User: The target is a DUF2188 domain-containing protein from Rhodanobacteraceae; the sequence may be one domain of it. Target: MVVYTLKQADDGQWSICRLGMPLFTQMQLSPAIKLAREVARDEHHRNGQPTSVEMRGLGSLMRLAHFDRAAGTTAA
The binder is an antibody Fv, with VH as HC and VL as LC, each numbered sequentially along its chain. Starting sequences: VH: EVQLVESGGGLVQPGGSLRLSCAASGFTSNNYPMSWVRQAPGKGLEWVATILQPLNTTYYLDSVKGRFTISRDSSKNTLYLQMNSLRAEDTAVYYCAPRHNGEFAYWGQGTLVTVSS VL: DIQMTQSPSSLSASVGDRVTITCKASQNIEDYLAWYQQKPGKAPKTLIYLASSLHTGVPSRFSGSGSGTDFTLTISSLQPEDFATYFCLQTDRYPYTFGQGTKVEIK

Predicted structure:
Amino acid sequence: MVVYTLKQADDGQWSICRLGMPLFTQMQLSPAIKLAREVARDEHHRNGQPTSVEMRGLGSLMRLAHFDRAAGTTAA
Amino acid sequence: EVQLVESGGGLVQPGGSLRLSCAASGFTSNNYPMSWVRQAPGKGLEWVATILQPLNTTYYLDSVKGRFTISRDSSKNTLYLQMNSLRAEDTAVYYCAPRHNGEFAYWGQGTLVTVSS
Amino acid sequence: DIQMTQSPSSLSASVGDRVTITCKASQNIEDYLAWYQQKPGKAPKTLIYLASSLHTGVPSRFSGSGSGTDFTLTISSLQPEDFATYFCLQTDRYPYTFGQGTKVEIK
């Protein structure tokens, strides 16, 4: 499964990481969530890989989206 | 300093082809969705295509699907638009722009494509 | 596809006037709306993003408001450099779509 992670930098801006590698940086949270969902969905549609979007906050992970089926994709 | 320089425009007959380039500097274009936006003379703005990571997923305006191909070369920090089977309605100034926070924050000066029948 | 409708398509105003331009989306786009200014022969310039956030270096006389389907750009006191064409853009979903533009002319 491919996991996209939203991480907040020390300056308060957000990054989107794919499998630990930063892809998009210096974003506000709402646009970062939207873009992460877009790229996770598109990766699933193009290659069938299960994908999810997670956010790290205050010692916990929150799953924001999950894409697992070609015909019945479900977003959280 | 962020700069975007479009090139490759010109006069071409219908059915012809052109390849547009957008050289980016002052930022890493691979860290942004990159788009082409066009403006026909005296008309409004029209989004044409976007390429985004990680798989270089592409989106196109319906009227250009199958004729235009957006691509990028990360090693050159450069975005491309291959335009085939050009039509008179493709006549426009073409801009490239990174998408950031739901906006096109920076624009180049554009390159003119004229398709003359 | 989401259609963006600007009103008015043109207006005439004097320096110092308060100018209001509206943009309506055919579907809910939350706050994924930006405003651009364009002068003849120039590339567009970002004014507002995320419906109400002022882009860096844009004068405070510009403001944006709205969410969902109804959005407004306001120029509180029109200056000579503000005579231009203004566009809204939605980026909620593909295809990204612009409004048709509003030309602000000197009276």
Where does the binder sit?

Model: On a mostly helical face. Target helices supply Ser30, Pro31, Lys34, Leu35, Glu38, Val39, Asp42, Glu43, Arg46 and Asn47. Strand residues Tyr4, Arg18, Leu23 and Phe24 and the loop from Thr25 to Gln28 complete the site, which mixes greasy patches with many charges. Structures and binding changes alike are a computational model's predictions, not observations.

User: The start is the first current lead. HC Asn101 lies in CDR-H3. What does N101Y do?

Model: The candidate is much less likely to bind, by the model, so the lead stays. Asn101's side chain hydrogen-bonds to the backbone of target Gln28 and packs against Gln28 and Pro31. With tyrosine, the model settles on no reliable placement. Probably the larger ring doesn't fit where the small amide did.

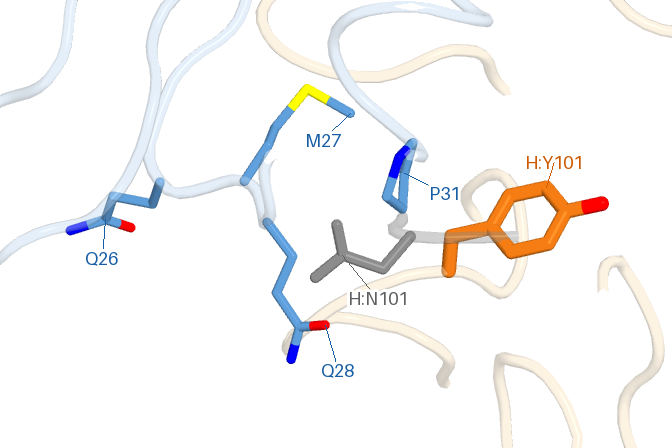
HC N101Y near target Gln26, Met27, Gln28 and Pro31, laid onto the earlier design's pose; old side chain gray, new one orange, target residues blue. In every panel, a dashed line is a polar contact in that particular model; the description keeps to bonds found in a majority of the models.

User: Next is HC Thr57, in CDR-H2. What about T57V?

Model: By the model, this substitution makes binding less likely, and the lead is unchanged. Thr57 packs against target Asp42 and Arg46; Val57 only grazes Arg46. Nearby, HC Tyr32 gains a hydrogen bond to Gln26 and HC Leu55 packs on Leu23, while HC Pro54 loses Arg18. A likely reason is that valine, similar in size but without the hydroxyl, suits a charged neighborhood poorly.

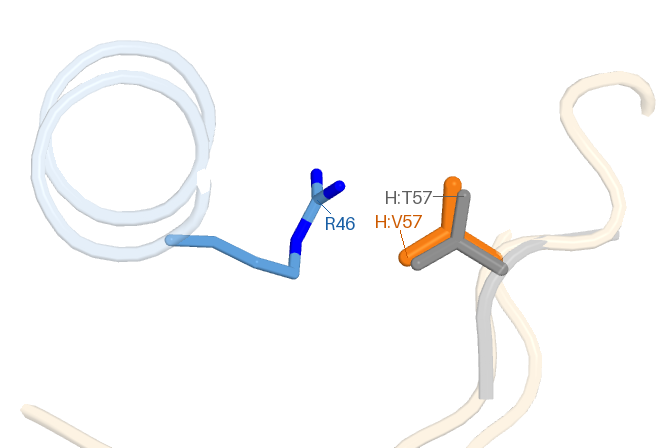
HC T57V beside target Arg46, with the old binder laid onto the new pose.

User: HC Arg99, in CDR-H3, becomes tyrosine in R99Y. How does that candidate do?

Model: It is much less likely to bind, by the model, and is dropped. Arg99 forms a salt bridge with target Glu38. Tyrosine carries no positive charge to replace it, which may be why no dependable pose emerges.

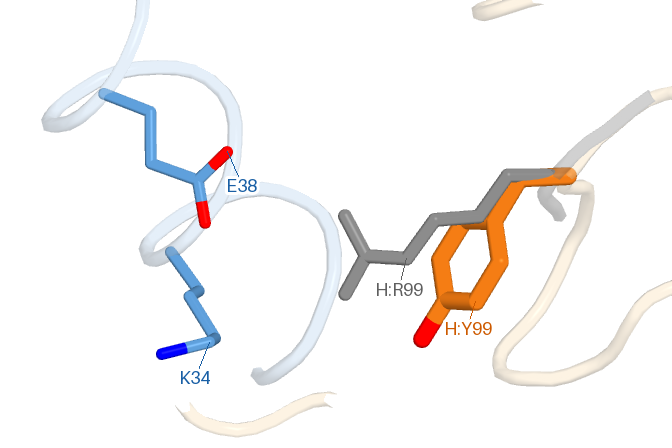
HC R99Y near target Lys34 and Glu38, laid onto the earlier design's pose.

User: On the light chain, Tyr49 is a framework residue. What does Y49Q change?

Model: Very little: the candidate is about as likely to bind, by the model, and the lead keeps Tyr49. The tyrosine hydrogen-bonds to target Gln28, whereas Gln49 makes only slight contact there. That hydrogen bond seems to contribute little in this setting.

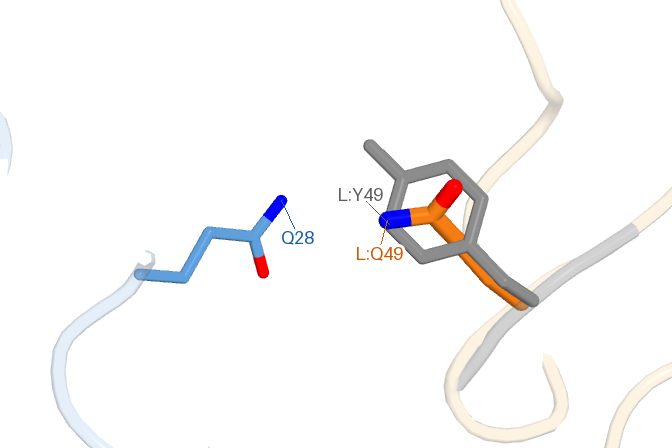
LC Y49Q beside target Gln28.

User: Back at HC position 57, what happens with T57I?

Model: Binding is less likely, by the model, so Thr57 stays. Unlike valine, Ile57 still packs against target Asp42 and Arg46, so lost packing there cannot be the explanation. As with valine, Tyr32 gains a hydrogen bond to Gln26 and Pro54 loses Arg18; Leu55 now packs on Tyr4. What the two variants share is a purely greasy side chain beside charged residues, a plausible common cause.

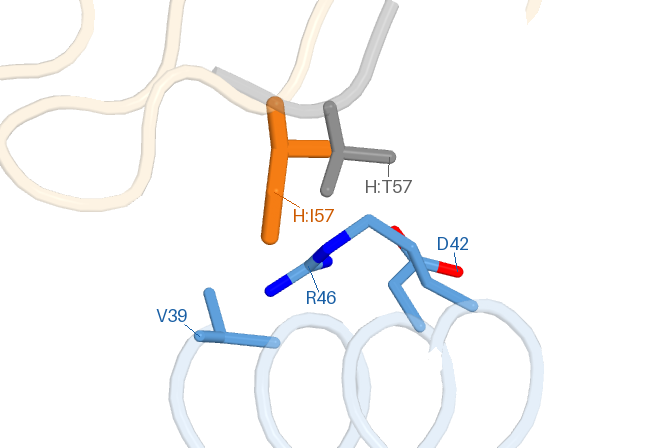
HC T57I near target Val39, Asp42 and Arg46.

User: Now three HC substitutions together: T57W in CDR-H2, with H100R and N101D in CDR-H3. What is the result?

Model: The trio is much less likely to bind, by the model, and is not carried forward. In the lead, Thr57 packs on target Asp42 and Arg46, His100 hydrogen-bonds to the backbone of Gln26, and Asn101 holds Gln28 and Pro31. None of the replacements has a trustworthy placement, and the combination cannot show which one does the harm.

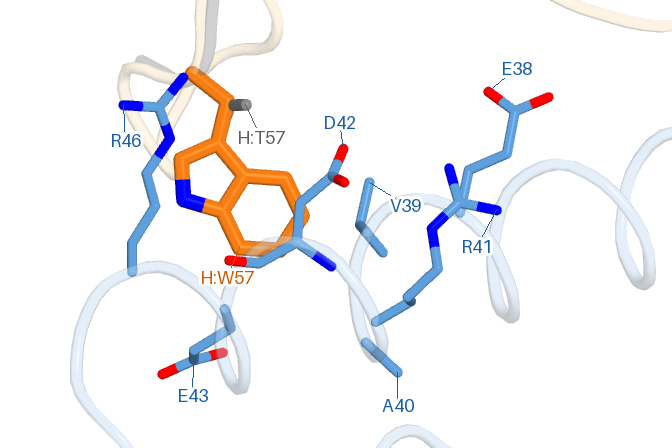
HC T57W near target Glu38, Val39, Ala40, Arg41, Asp42, Glu43 and Arg46, laid onto the earlier design's pose.

User: What if HC His100 alone is trimmed, as H100G?

Model: This candidate is more likely to bind, by the model, and becomes the current lead. That is surprising from the contacts: His100's hydrogen bond to the backbone of target Gln26 disappears, and Gly100 merely brushes Met27. The contacts do not explain the gain.

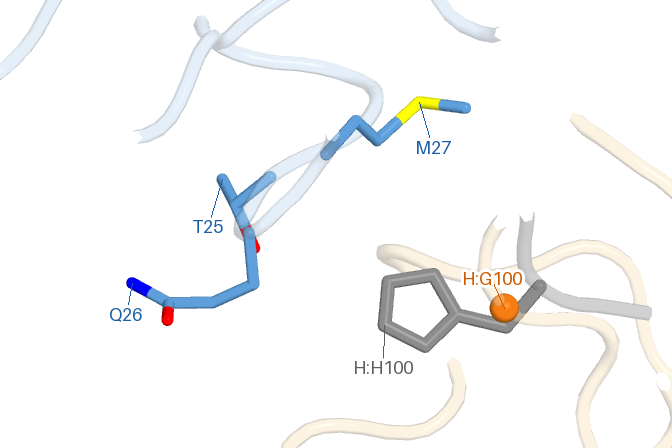
HC H100G near target Thr25, Gln26 and Met27.

User: With Gly100 in place, HC Gly102 in the same loop is replaced by tyrosine, G102Y. Does the model favor it?

Model: No, the candidate is much less likely to bind, by the model, and the lead keeps Gly102. That glycine has no steady target contact, so no existing interaction is being swapped out. The tyrosine has no reliable pose; its added bulk may not be accommodated in this version of the loop.

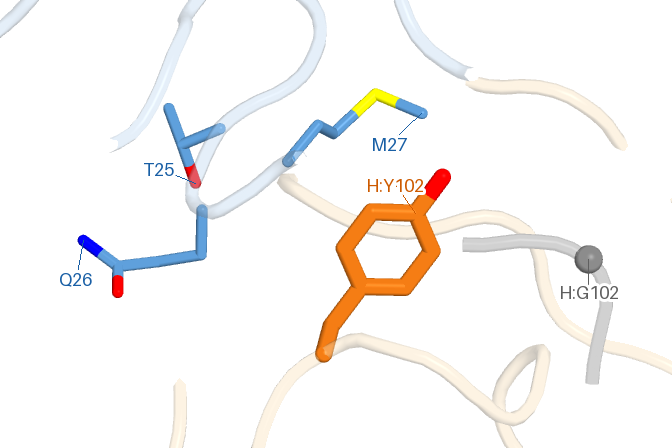
HC G102Y near target Thr25, Gln26 and Met27, laid onto the earlier design's pose.

User: Another HC group follows: P54R in CDR-H2, plus R99L and N101T in CDR-H3. How does it fare?

Model: Much less likely to bind, by the model; the lead stands. There, Pro54 packs on target Arg18 and Leu23, Arg99 lies only lightly against Leu35 and Glu38, and Asn101 packs on Met27, Gln28 and Pro31 while hydrogen-bonding to Gln28's backbone. The model finds no dependable placement for the new side chains. Arg54 would bring positive charge near Arg18, and Leu99 gives up the charge facing Glu38, but the blame cannot be divided.

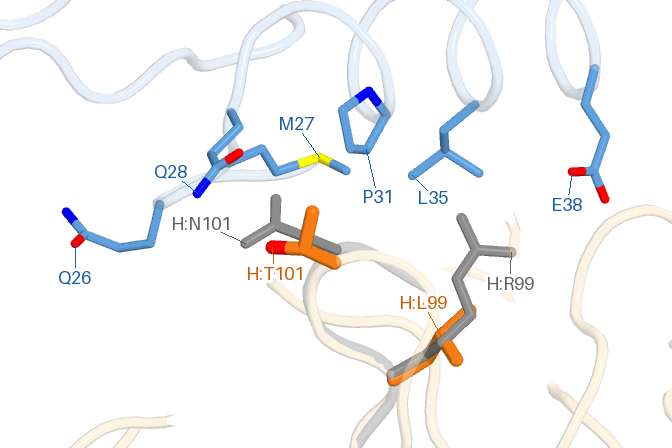
HC N101T and R99L near target Gln26, Met27, Gln28, Pro31, Leu35 and Glu38, laid onto the earlier design's pose.

User: The next candidate restores histidine with G100H and adds G102Y and E103A, all in CDR-H3. What now?

Model: Together they are more likely to bind, by the model, and form the new current lead. His100 regains its hydrogen bond to the backbone of target Gln26 and packs on Gln26 and Met27. Tyr102 packs on Pro31, Lys34 and Leu35, and its side chain hydrogen-bonds to Glu38 and to the backbone of Lys34 and Leu35. Position 103 has no steady contact before or after. Elsewhere, HC Leu55 gains a backbone hydrogen bond to Arg46 and LC Leu50 packs on Gln28, while HC Gln53 loses Leu23. Tyr102's new contacts plausibly help, but since G102Y failed without the other two, the credit belongs to the set.

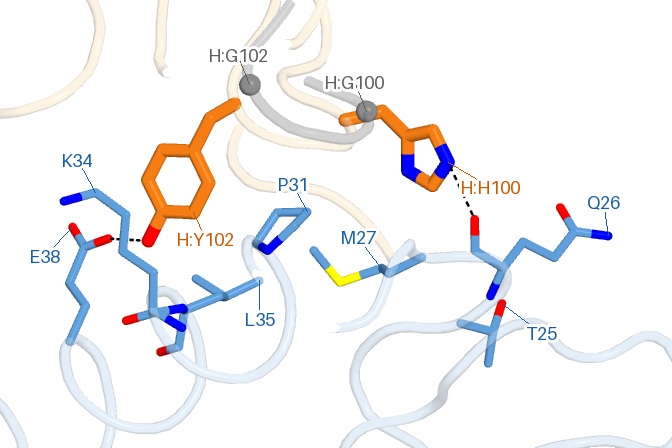
HC G102Y and G100H near target Thr25, Gln26, Met27, Pro31, Lys34, Leu35 and Glu38.

User: LC Tyr32 sits in CDR-L1. What does Y32F do to this lead?

Model: The candidate is about as likely to bind, by the model, and Tyr32 is retained. Tyrosine hydrogen-bonds to target Ser30, including its backbone, and packs on Pro31 and Lys34. Phenylalanine loses the hydrogen bonds but keeps the packing, which suggests the ring matters more than the hydroxyl.

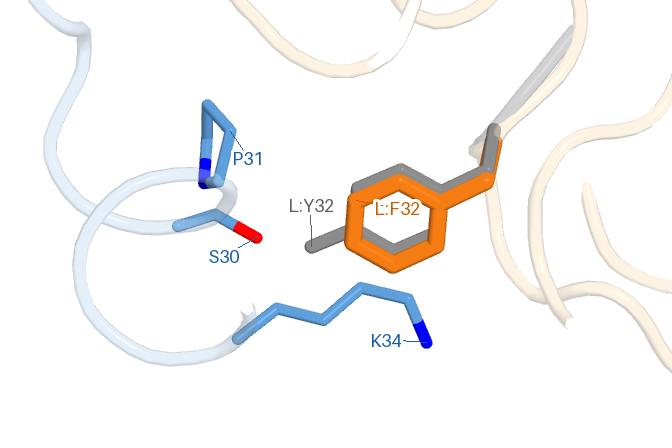
LC Y32F near target Ser30, Pro31 and Lys34.

User: Then come HC N31W in CDR-H1, HC T57D in CDR-H2 and LC Y94E in CDR-L3, together. Does the group help?

Model: It is less likely to bind, by the model, so the lead holds. Trp31 does gain packing on target Pro22, Leu23 and Thr25, where Asn31 made only slight contact with Leu23 and Phe24. Asp57 forms a salt bridge with Arg46 but sits close to Asp42, and Glu94 replaces a tyrosine hydrogen bond to Glu38 with another negative charge. His100 also loses packing on Met27, and Tyr102 its hydrogen bond to Lys34's backbone. Repulsion between like charges may outweigh the gains, though the three effects are not separated.

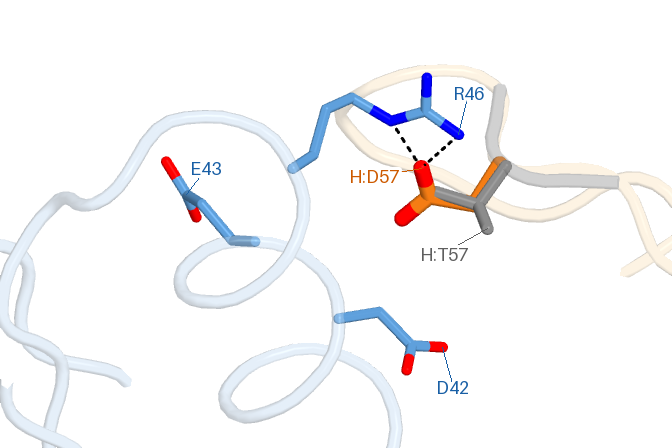
HC T57D near target Asp42, Glu43 and Arg46.

User: The CDR-H3 loop has changed since N101Y was first considered. How does that HC substitution do on the present lead?

Model: It is again much less likely to bind, by the model, and Asn101 stays. The asparagine still hydrogen-bonds to the backbone of target Gln28 and packs on Gln28 and Pro31; the tyrosine still has no convincing pose. The remodeled loop apparently makes no room for the larger side chain.

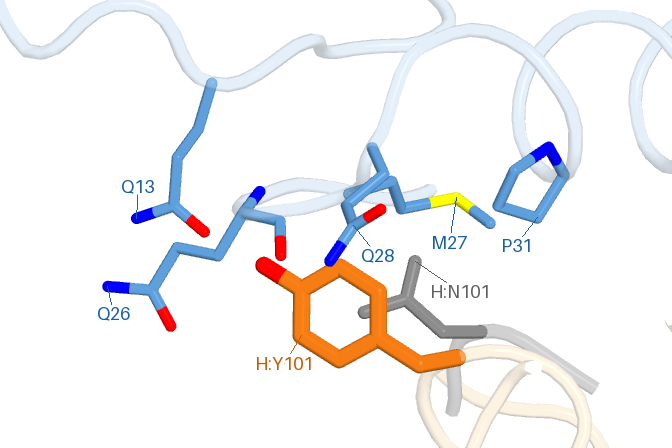
HC N101Y near target Gln13, Gln26, Met27, Gln28 and Pro31, laid onto the earlier design's pose.

User: What about HC N56S in CDR-H2, HC Y102K in CDR-H3 and LC L50Y in CDR-L2 as one candidate?

Model: Much less likely to bind, by the model, and the lead is kept. The whole binding pose shifts. Asn56 only skims target Arg46, and Ser56 has no steady contact. Lys102 gives up Tyr102's packing on Pro31, Lys34 and Leu35; it packs on Glu38 and forms a salt bridge with Asp42, but lies near the like-charged Arg41. Tyr50 trades Leu50's packing on Gln28 and Pro31 for a hydrogen bond to Glu38. Which change moves the pose is unclear.

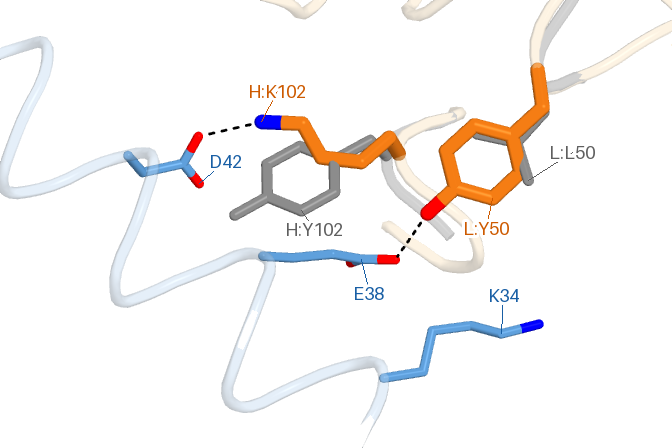
HC Y102K and LC L50Y near target Lys34, Glu38 and Asp42, with the old binder laid onto the new pose.

User: And HC N101F in CDR-H3 with LC Y32S in CDR-L1 and LC Y49H in the framework?

Model: This candidate, too, is much less likely to bind, by the model, and is set aside. The lead's Asn101 contacts to target Gln28 and Pro31, and Tyr32's to Ser30, Pro31 and Lys34, have no reliable replacement; Tyr49 was only lightly touching Gln28. Phe101 is bulky, as Tyr101 was, and Ser32 lacks a ring, so either could contribute, but the group does not settle it.

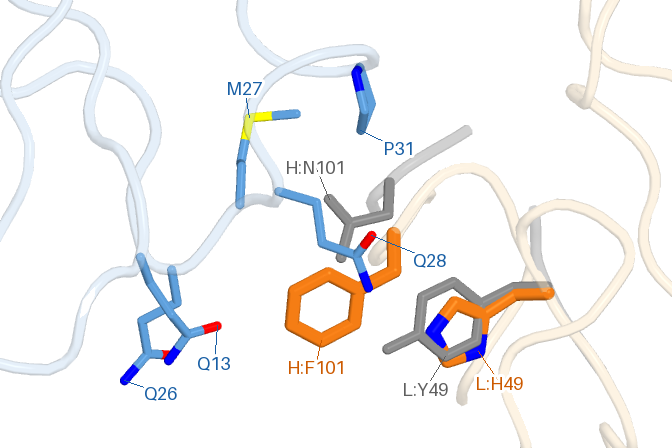
HC N101F and LC Y49H near target Gln13, Gln26, Met27, Gln28 and Pro31, laid onto the earlier design's pose.

User: Which design is best overall?

Model: The one carrying HC Tyr102 and Ala103, with His100 back as in the start. It is much more likely to bind than the start, by the model, and its predicted interface is confident. Final sequences: VH: EVQLVESGGGLVQPGGSLRLSCAASGFTSNNYPMSWVRQAPGKGLEWVATILQPLNTTYYLDSVKGRFTISRDSSKNTLYLQMNSLRAEDTAVYYCAPRHNYAFAYWGQGTLVTVSS VL: DIQMTQSPSSLSASVGDRVTITCKASQNIEDYLAWYQQKPGKAPKTLIYLASSLHTGVPSRFSGSGSGTDFTLTISSLQPEDFATYFCLQTDRYPYTFGQGTKVEIK

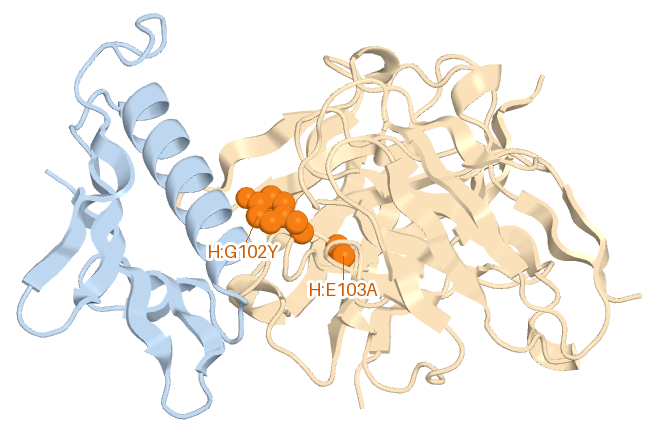
The whole final complex, target pale blue and binder pale orange, with side chains that differ from the start as orange spheres.

User: What, then, does this target want from a binder?

Model: The predictions favor a compact, polar asparagine at HC 101, reaching the backbone of target Gln28; tyrosine fails there in both loop settings, and every group that replaces Asn101 fails too. They favor a positive charge at HC 99 facing Glu38, since tyrosine alone is strongly disfavored. HC 57 suits small, polar threonine between Asp42 and Arg46: valine and isoleucine each do worse, and the groups with tryptophan or aspartate there also lose ground.

At HC 102, tyrosine can bridge Pro31, Lys34, Leu35 and Glu38, but it is favored only alongside His100 and Ala103. Position 100 itself depends on context, as glycine beats histidine in the original loop. On the light chain, an aromatic ring at position 32 appears sufficient against Pro31 and Lys34, and position 49 tolerates glutamine, at least in the starting design. LC Asp92, bridging Lys34, and the greasy contacts of HC Leu52, HC Pro54 and LC Leu50 also support the modelled interface, though none is tested alone.

What to avoid is bulk at HC 101, greasy side chains at HC 57 and, more tentatively, extra negative charge near Glu38 or Asp42.